An arginine projecting from a helix was the most distinctive residue of the site, and the starting nanobody surrounded it with both polar and nonpolar side chains. The target was a bacterial large polyvalent protein-associated domain-containing protein, possibly just one domain of it. All structures and binding effects described here came from models, and none was measured experimentally.

Target sequence: MDDILNKDERFRYMLLDRMRTDCEYYLGNGGRNARELWAGDEQLQIEYMVALYNSFDEDSKPQWLTLDEIYEFKELMCDNSYK

Starting nanobody: QVKLQQSGGGLVQPGGSLRLSCAASESISSVFAMGWYRQAPGNQRELVATISSRGNTLYADSVKGRFTISRDNAKNTVYLQMNNLEPGDTAVYYCNLIKFLGRHEYEEYWGQGTQVTVSS

Co-folded model of the target and the binder:
């Protein structure tokens, strides 16, 4: 975790962009396969995305993602009551 | 290994324009981020512009409004349109690609560099 948070703004921005794309694929055509997530695990994916999102100052947060959207991904991906 | 082939650059007068291109040897997909850095003599390499596979961009404050990054996925190529060039834009411009491999891994690739010189 700390090694990616120490990367520059561009790296953190692009990793977060990739990880959002992973979640969309996972829930869509990826068949809920955690191997398609950069973090390799649903819970860990969400933890990384929250940490990356919060690593940006308020005026430099990505305009294409909100914290609420990350928690929606958490609900959809990490709910073990899924049938 | 991903190889990056740069083209464009050269000498222009202040106020002029140039377009840089960077072609990747592999299909660029959602797992890649591409962009440009530049380095003038005696300075550290600095980010100029970057674009994700989704089209999300970042620009250095010094180039906002003057430079535009774009991509052509069919050609595996990103472009940097540089308008209203200033002497301070003189540098070697390097294309960069980050490949996010998963399992907490990534790889970084650099183009060969292209000289841009803004001088009257």
């Amino acid at each position: 975790m700390d090694d990616i948070l120490n990367k520059d703004e561009r790296f953190r921005y692009m990793l977060l962009d990739r990880m959002r794309t992973d979640c969309e694929y996972y829930l869509g055509n990826g068949g809920r396969n955690a191997r398609e997530l950069w973090a390799g695990d649903e819970q860990l994916q969400i933890e990384y995305m929250v940490a990356l999102y919060n690593s940006f100052d308020e005026d430099s947060k990505p305009q294409w993602l909100t914290l609420d959207e990350i928690y929606e991904f958490k609900e959809l991906m990490c709910d073990n009551s899924y049938k | 290994q991903v190889k990056l082939q740069q083209s464009g650059g050269g000498l222009v007068q202040p106020g002029g324009s140039l377009r840089l291109s960077c072609a990747a040897s592999e299909s660029i997909s959602s797992v890649f981020a591409m962009g440009w850095y530049r380095q003038a003599p005696g300075n550290q390499r600095e980010l100029v512009a970057t674009i994700s596979s989704r089209g999300n961009t970042l620009y250095a404050d010094s180039v906002k409004g003057r430079f535009t990054i774009s991509r052509d996925n069919a050609k595996n190529t990103v472009y940097l349109q540089m308008n209203n060039l200033e002497p301070g834009d003189t540098a070697v411009y390097y294309c960069n690609l980050i490949k996010f491999l998963g399992r907490h891994e990534y790889e970084e690739y650099w183009g060969q560099g292209t000289q841009v010189t803004v001088s009257s």

Numbering runs sequentially along each chain, without an antibody scheme. The arginine, target R10, accepted close packing from the nanobody's framework and hydrogen-bonded to its Y37, T50 and N96. Nearby, the binder's CDR2 met target D17, while CDR3 covered target F11, M14 and L15 and ran alongside target W38. Each mutant was compared with its parent, the best design up to that point.

## Mutant 1

I51→L, I98→P and Y106→S were together predicted to be strongly deleterious, and no reliable complex emerged. In CDR3, I98 had rested against target R10 and F11, while Y106 had covered F11 and hydrogen-bonded to target K7. Proline constrains the backbone and serine lacks a ring, so either may have exposed F11. I51, in CDR2, had only grazed the target.

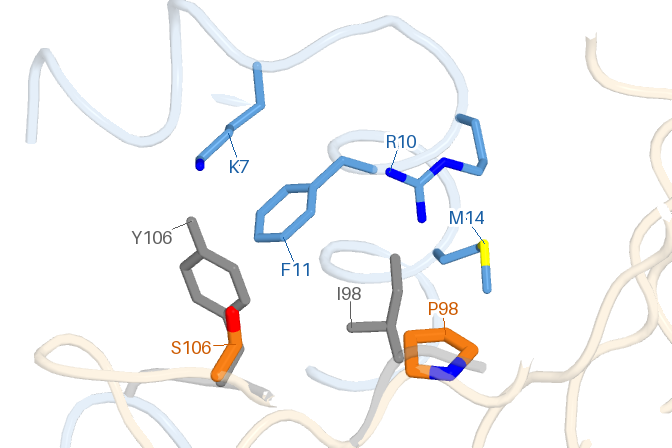
Y106→S and I98→P near target K7, R10, F11 and M14, with old side chains gray, new ones orange and target residues blue. In every panel, a dashed line is a polar contact in that particular model; the text follows the consensus of the predictions, so the two can differ.

## Mutant 2

Pairing I51→L with G102→S in CDR3 was predicted to be strongly deleterious. Both positions remained marginal to the interface, but binder R103 and E105 lost their backbone hydrogen bonds to target W38, and L58 left target R10. Glycine may have allowed a loop shape that serine disfavored, although L51 could also have contributed.

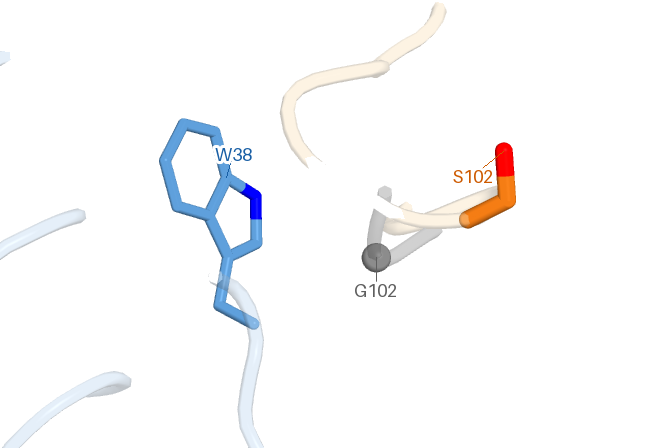
G102→S beside target W38.

## Mutant 3

The prediction for T50→I, N56→T and N96→M was strongly deleterious, with the binder's placement uncertain. T50 in CDR2 and N96 in CDR3 had hydrogen-bonded to target R10, and N56 to target D17. Isoleucine and methionine probably left the arginine's charged tip short of partners.

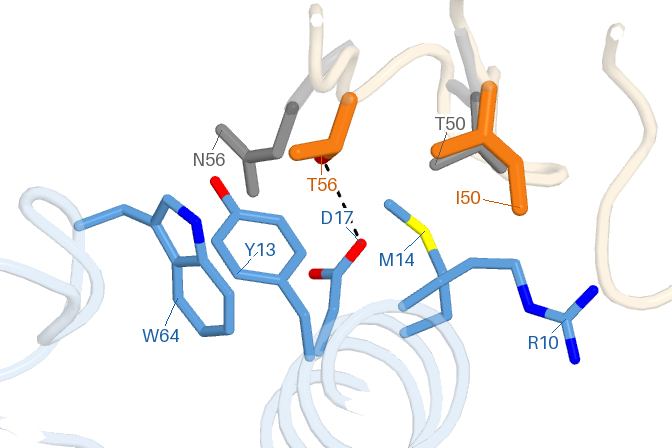
N56→T and T50→I near target R10, M14, D17 and W64.

## Mutant 4

I51→E, R54→L and F100→L were predicted to be strongly deleterious and gave no dependable pose. In CDR2, R54 had formed a salt bridge with target E24, which leucine cannot do. In CDR3, F100 had lain across target F11, M14, L15 and R18, a patch that leucine might fill less well. Glutamate also put a charge at a normally inward-facing position.

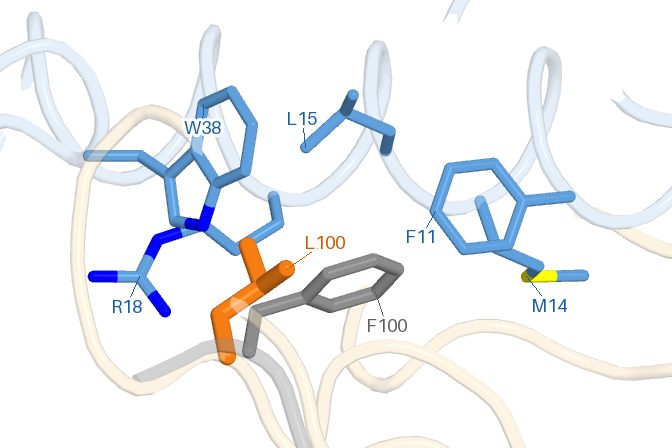
F100→L laid onto the parent's pose, near target F11, M14, L15 and R18.

## Mutant 5

Three CDR2 substitutions, S52→L, T57→V and L58→K, were predicted to be strongly deleterious, and the model could not place the binder confidently. Leucine removed the hydroxyl with which S52 had bonded to target D17. Lysine brought positive charge to a position that had lain against target E9 and R10, possibly repelling the arginine.

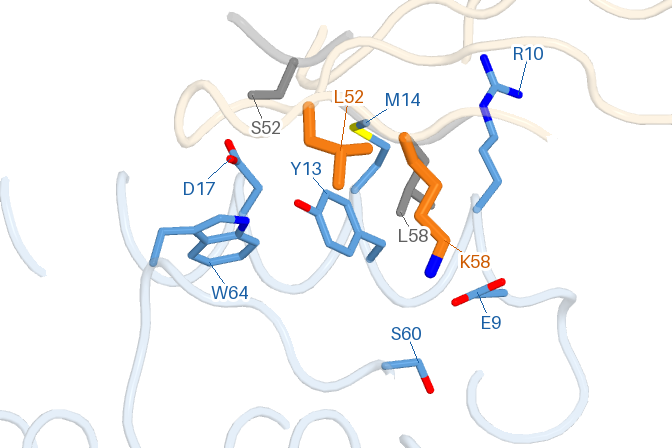
S52→L and L58→K laid onto the parent's pose, near target E9, R10, M14 and D17.

## Mutant 6

I51→F with G102→R was predicted to be deleterious. F51 scarcely reached target M14, whereas R102 gained a salt bridge with target E36 and a hydrogen bond to the backbone of target R35. Binder R54 also paired with target D17. These gains did not explain the decline, which may have reflected strain within the binder.

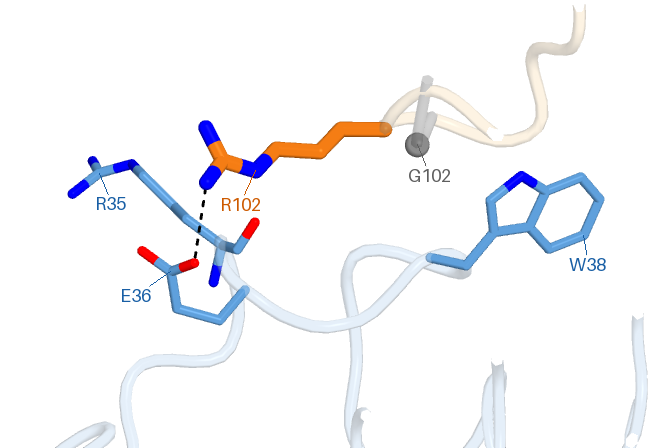
G102→R near target R35, E36 and W38.

## Mutant 7

R54→Y and F100→W were predicted to be strongly deleterious, leaving no trustworthy pose. Tyrosine gave up the salt bridge to target E24, and tryptophan may have been too large for the patch around target M14. If position 100 was responsible, it needed a particular shape as well as hydrophobicity.

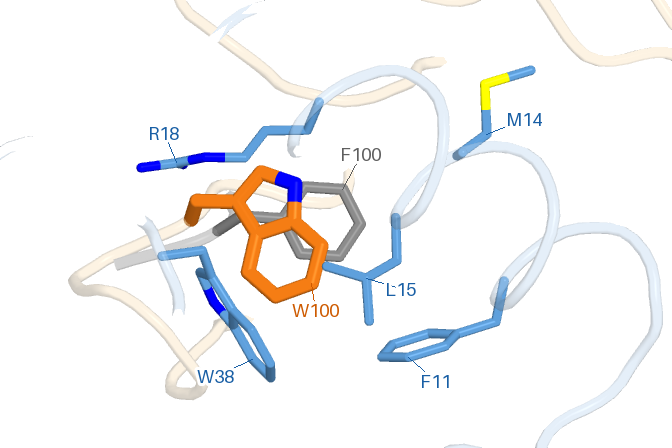
F100→W laid onto the parent's pose, near target F11, M14, L15 and R18.

## Mutant 8

For A33→V, R54→M and N56→D, the predicted effect was strongly deleterious, again without a credible complex. Valine added bulk where A33, in CDR1, already touched target M14. The other substitutions removed a positive charge and added a negative one near target D17 and E24, plausibly causing repulsion.

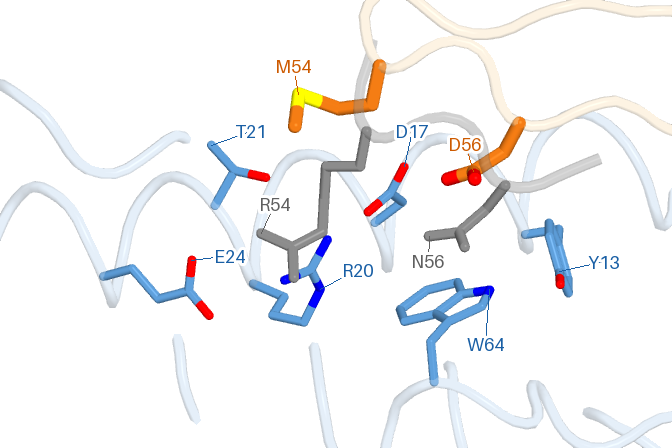
R54→M and N56→D near target D17, R20, E24 and W64.

## Mutant 9

The CDR3 pair N96→V and L101→Y was predicted to be strongly deleterious. Valine could not keep the hydrogen bond to target R10, and binder T50 lost its own as well. A new salt bridge from binder E108 to R10 apparently did not compensate. Y101 only brushed target R18 and W38.

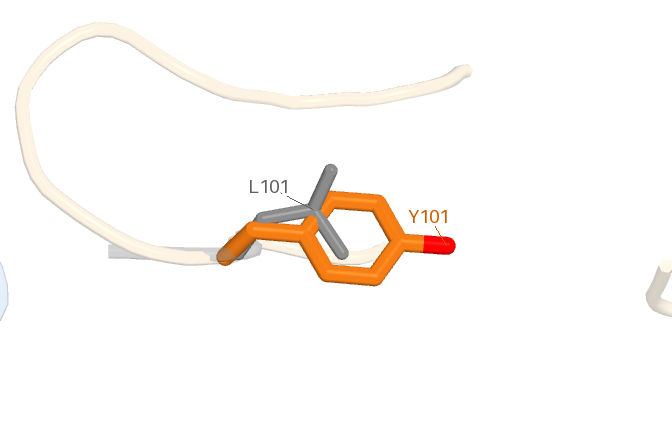
L101→Y, with no target residue close enough to be drawn.

## Mutant 10

G35→T, L101→I and E105→T were predicted to be deleterious. T35, in CDR1, gained a hydrogen bond to target R10, but binder T50 lost one, and position 105 released target W38. Binder F32 moved onto target F11, M14 and L15 as F100 left F11, suggesting that the interface had rearranged without a net gain.

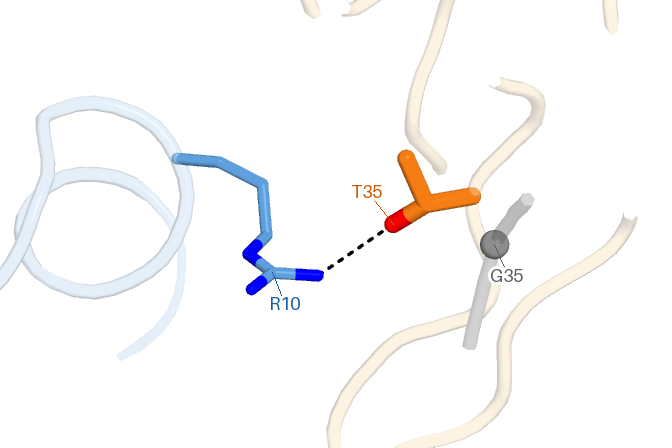
G35→T beside target R10.

## Mutant 11

L58→M and H104→R were predicted to be beneficial, and this mutant became the parent. In CDR2, methionine kept the contacts with target E9 and R10 and added target Y13. In CDR3, arginine preserved the hydrogen bonds to target W38 and A39 and the packing against Y48, while also reaching target L44. Both long, flexible side chains extended existing contacts, so either could have supplied the gain.

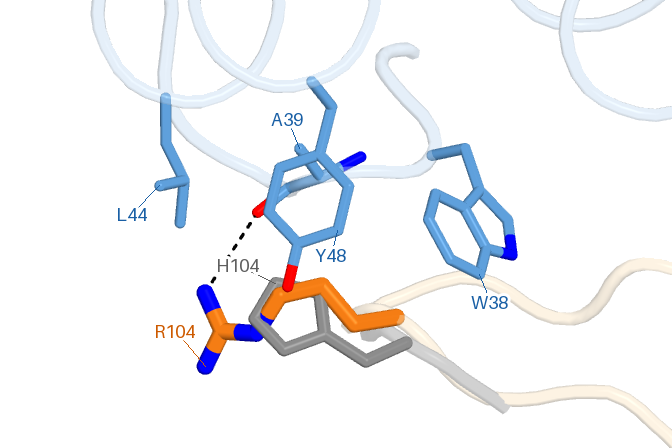
H104→R among target W38, A39, L44 and Y48.

## Mutant 12

F32→W, I98→L and R103→G were predicted to be beneficial, and all were carried forward. L98 covered target R10 and F11 as isoleucine had, W32 in CDR1 made no persistent contact, and G103 gave up a backbone pairing with target W38. Elsewhere, binder E108 formed a salt bridge with R10, and N56 replaced S52 in packing against target D17. The edited positions' own contacts did not explain the improvement.

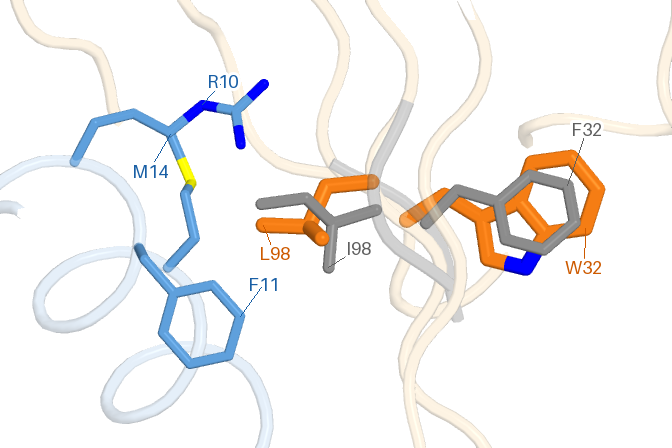
I98→L and F32→W near target R10, F11 and M14.

## Mutant 13

T57→Y with the reversion G103→R was predicted to be neutral, so the parent was retained. Position 57 bonded to target Y13 through its backbone, which tyrosine preserved. R103 regained its pairing with target W38 while binder L101 lost its bond there, perhaps an even exchange.

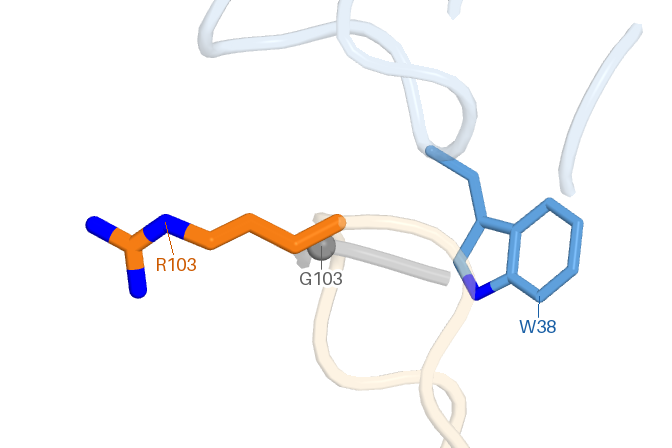
G103→R beside target W38.

## Mutant 14

R54→S, K99→R and E105→G were predicted to be beneficial and defined the next parent. R54 had bonded to target T21 and E24 but had also lain near the like charge of target R20. Serine dropped these interactions and hydrogen-bonded to target D17. R99 made no lasting contact, and G105 kept the backbone bond to target W38. A small donor may have suited position 54 better than the bulkier residues tried earlier, though its effect was not isolated.

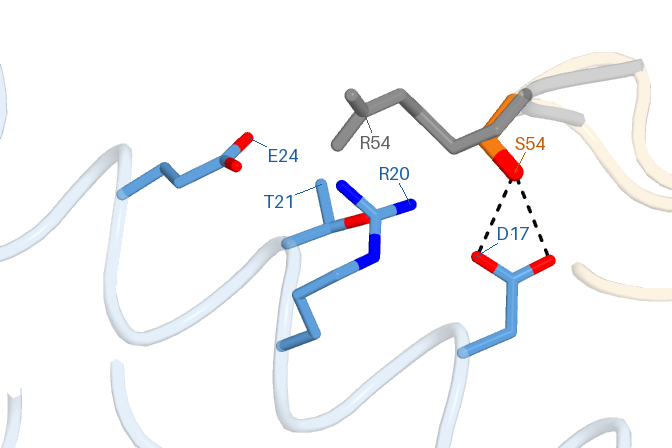
R54→S near target D17, R20, T21 and E24.

## Mutant 15

W32→F, L98→G and Y106→F were predicted to be strongly deleterious. In the current parent, W32 had settled against target M14, D17, R18 and T21 and hydrogen-bonded to the M14 backbone. Phenylalanine, which lacks the indole NH, kept none of this. G98 lost the packing against target R10 and F11, and F106 stayed on F11 but had no hydroxyl for target K7.

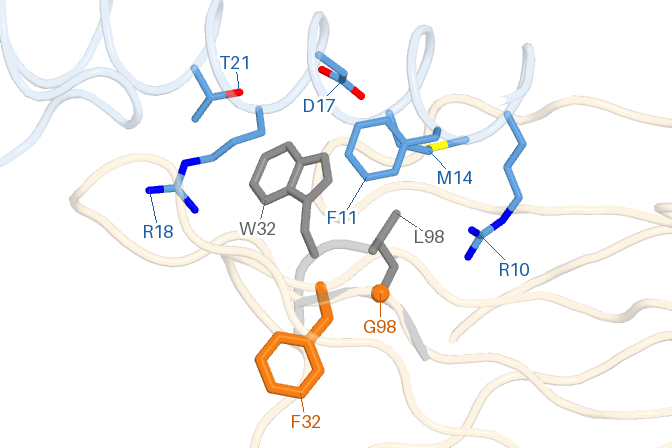
W32→F and L98→G near target R10, F11, M14, D17, R18 and T21.

## Mutant 16

L98→A with G105→H was predicted to be deleterious. H105 retained the backbone bond to target W38, and binder G103 added another, but alanine fell short of target F11 and scarcely met R10. Lost packing was the likelier cause, consistent with the results for glycine and proline at position 98.

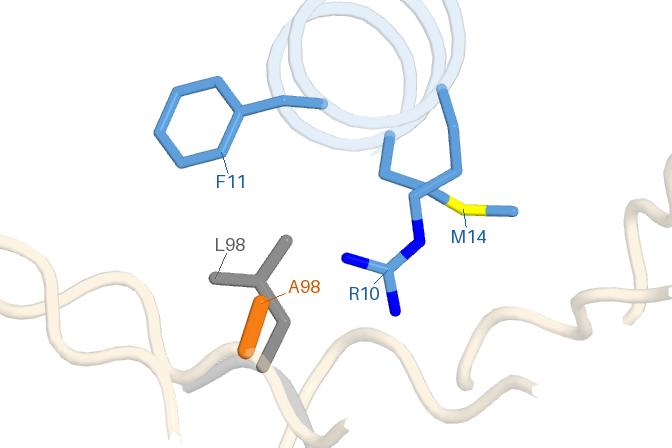
L98→A near target R10, F11 and M14.

## Mutant 17

Introducing F100→H and L101→H was predicted to be strongly deleterious. H100 lost the packing against target F11, M14 and L15, and H101 lost the backbone bond to target W38. Binder W32 shifted toward the vacated surface, abandoning its hydrogen bond to M14. Histidine was probably too polar for this patch.

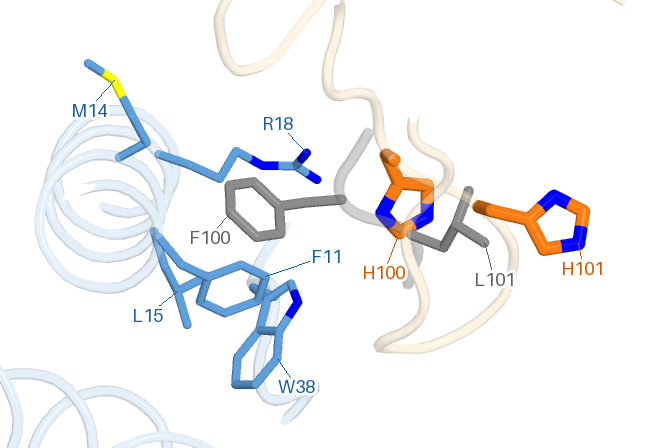
F100→H and L101→H near target F11, M14, L15, R18 and W38.

## Mutant 18

N56→R and F100→D were predicted to be strongly deleterious. R56 formed a salt bridge with target D17, though close to the like charge of target R20, and D100 formed one with target R18. The packing of F100 disappeared, and binder W32 again shifted toward target F11 and L15. Ion pairs apparently could not replace that nonpolar contact.

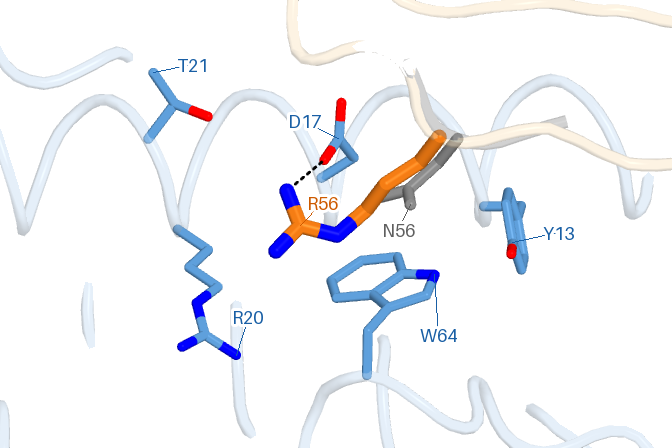
N56→R near target D17, R20 and W64.

## What the target favored

Mutant 14 was the best design overall, with a confidently modelled interface and a predicted large improvement over the start. It carried F32→W, R54→S, L58→M, I98→L, K99→R, R103→G, H104→R and E105→G.

Final nanobody: QVKLQQSGGGLVQPGGSLRLSCAASESISSVWAMGWYRQAPGNQRELVATISSSGNTMYADSVKGRFTISRDNAKNTVYLQMNNLEPGDTAVYYCNLLRFLGGRGYEEYWGQGTQVTVSS

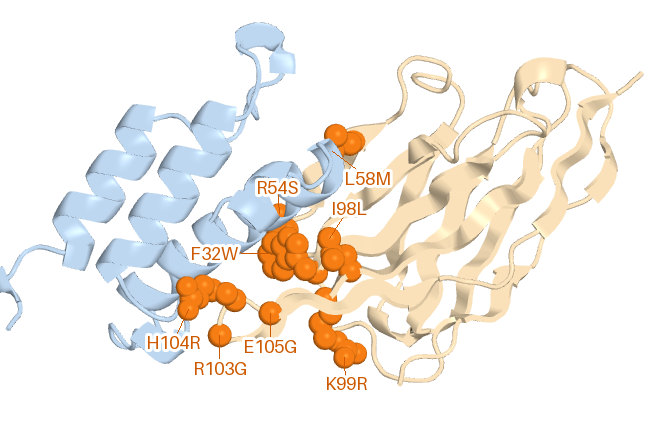
The final complex, with the target pale blue, the binder pale orange and side chains that differ from the start as orange spheres.

Because substitutions came in groups, individual preferences remained inferences. The predictions favored polar partners for target R10 at binder T50 and N96, supported by E108, and small, neutral hydrogen-bond donors for target D17 at binder S52, S54 and N56. The nonpolar surface around target F11 and M14 was best served by phenylalanine at 100, leucine or isoleucine at 98, and tyrosine at 106, with W32 and a small A33 alongside. Long side chains at binder 58 and 104 reached target Y13 and L44, respectively, while the CDR3 backbone bonded to target W38.

The predictions argued against removing the polar partners of target R10, placing negative charge beside D17, shrinking binder position 98, and replacing I51, F100 or G102. Above all, they disfavored trading a well-fitted nonpolar contact for a salt bridge.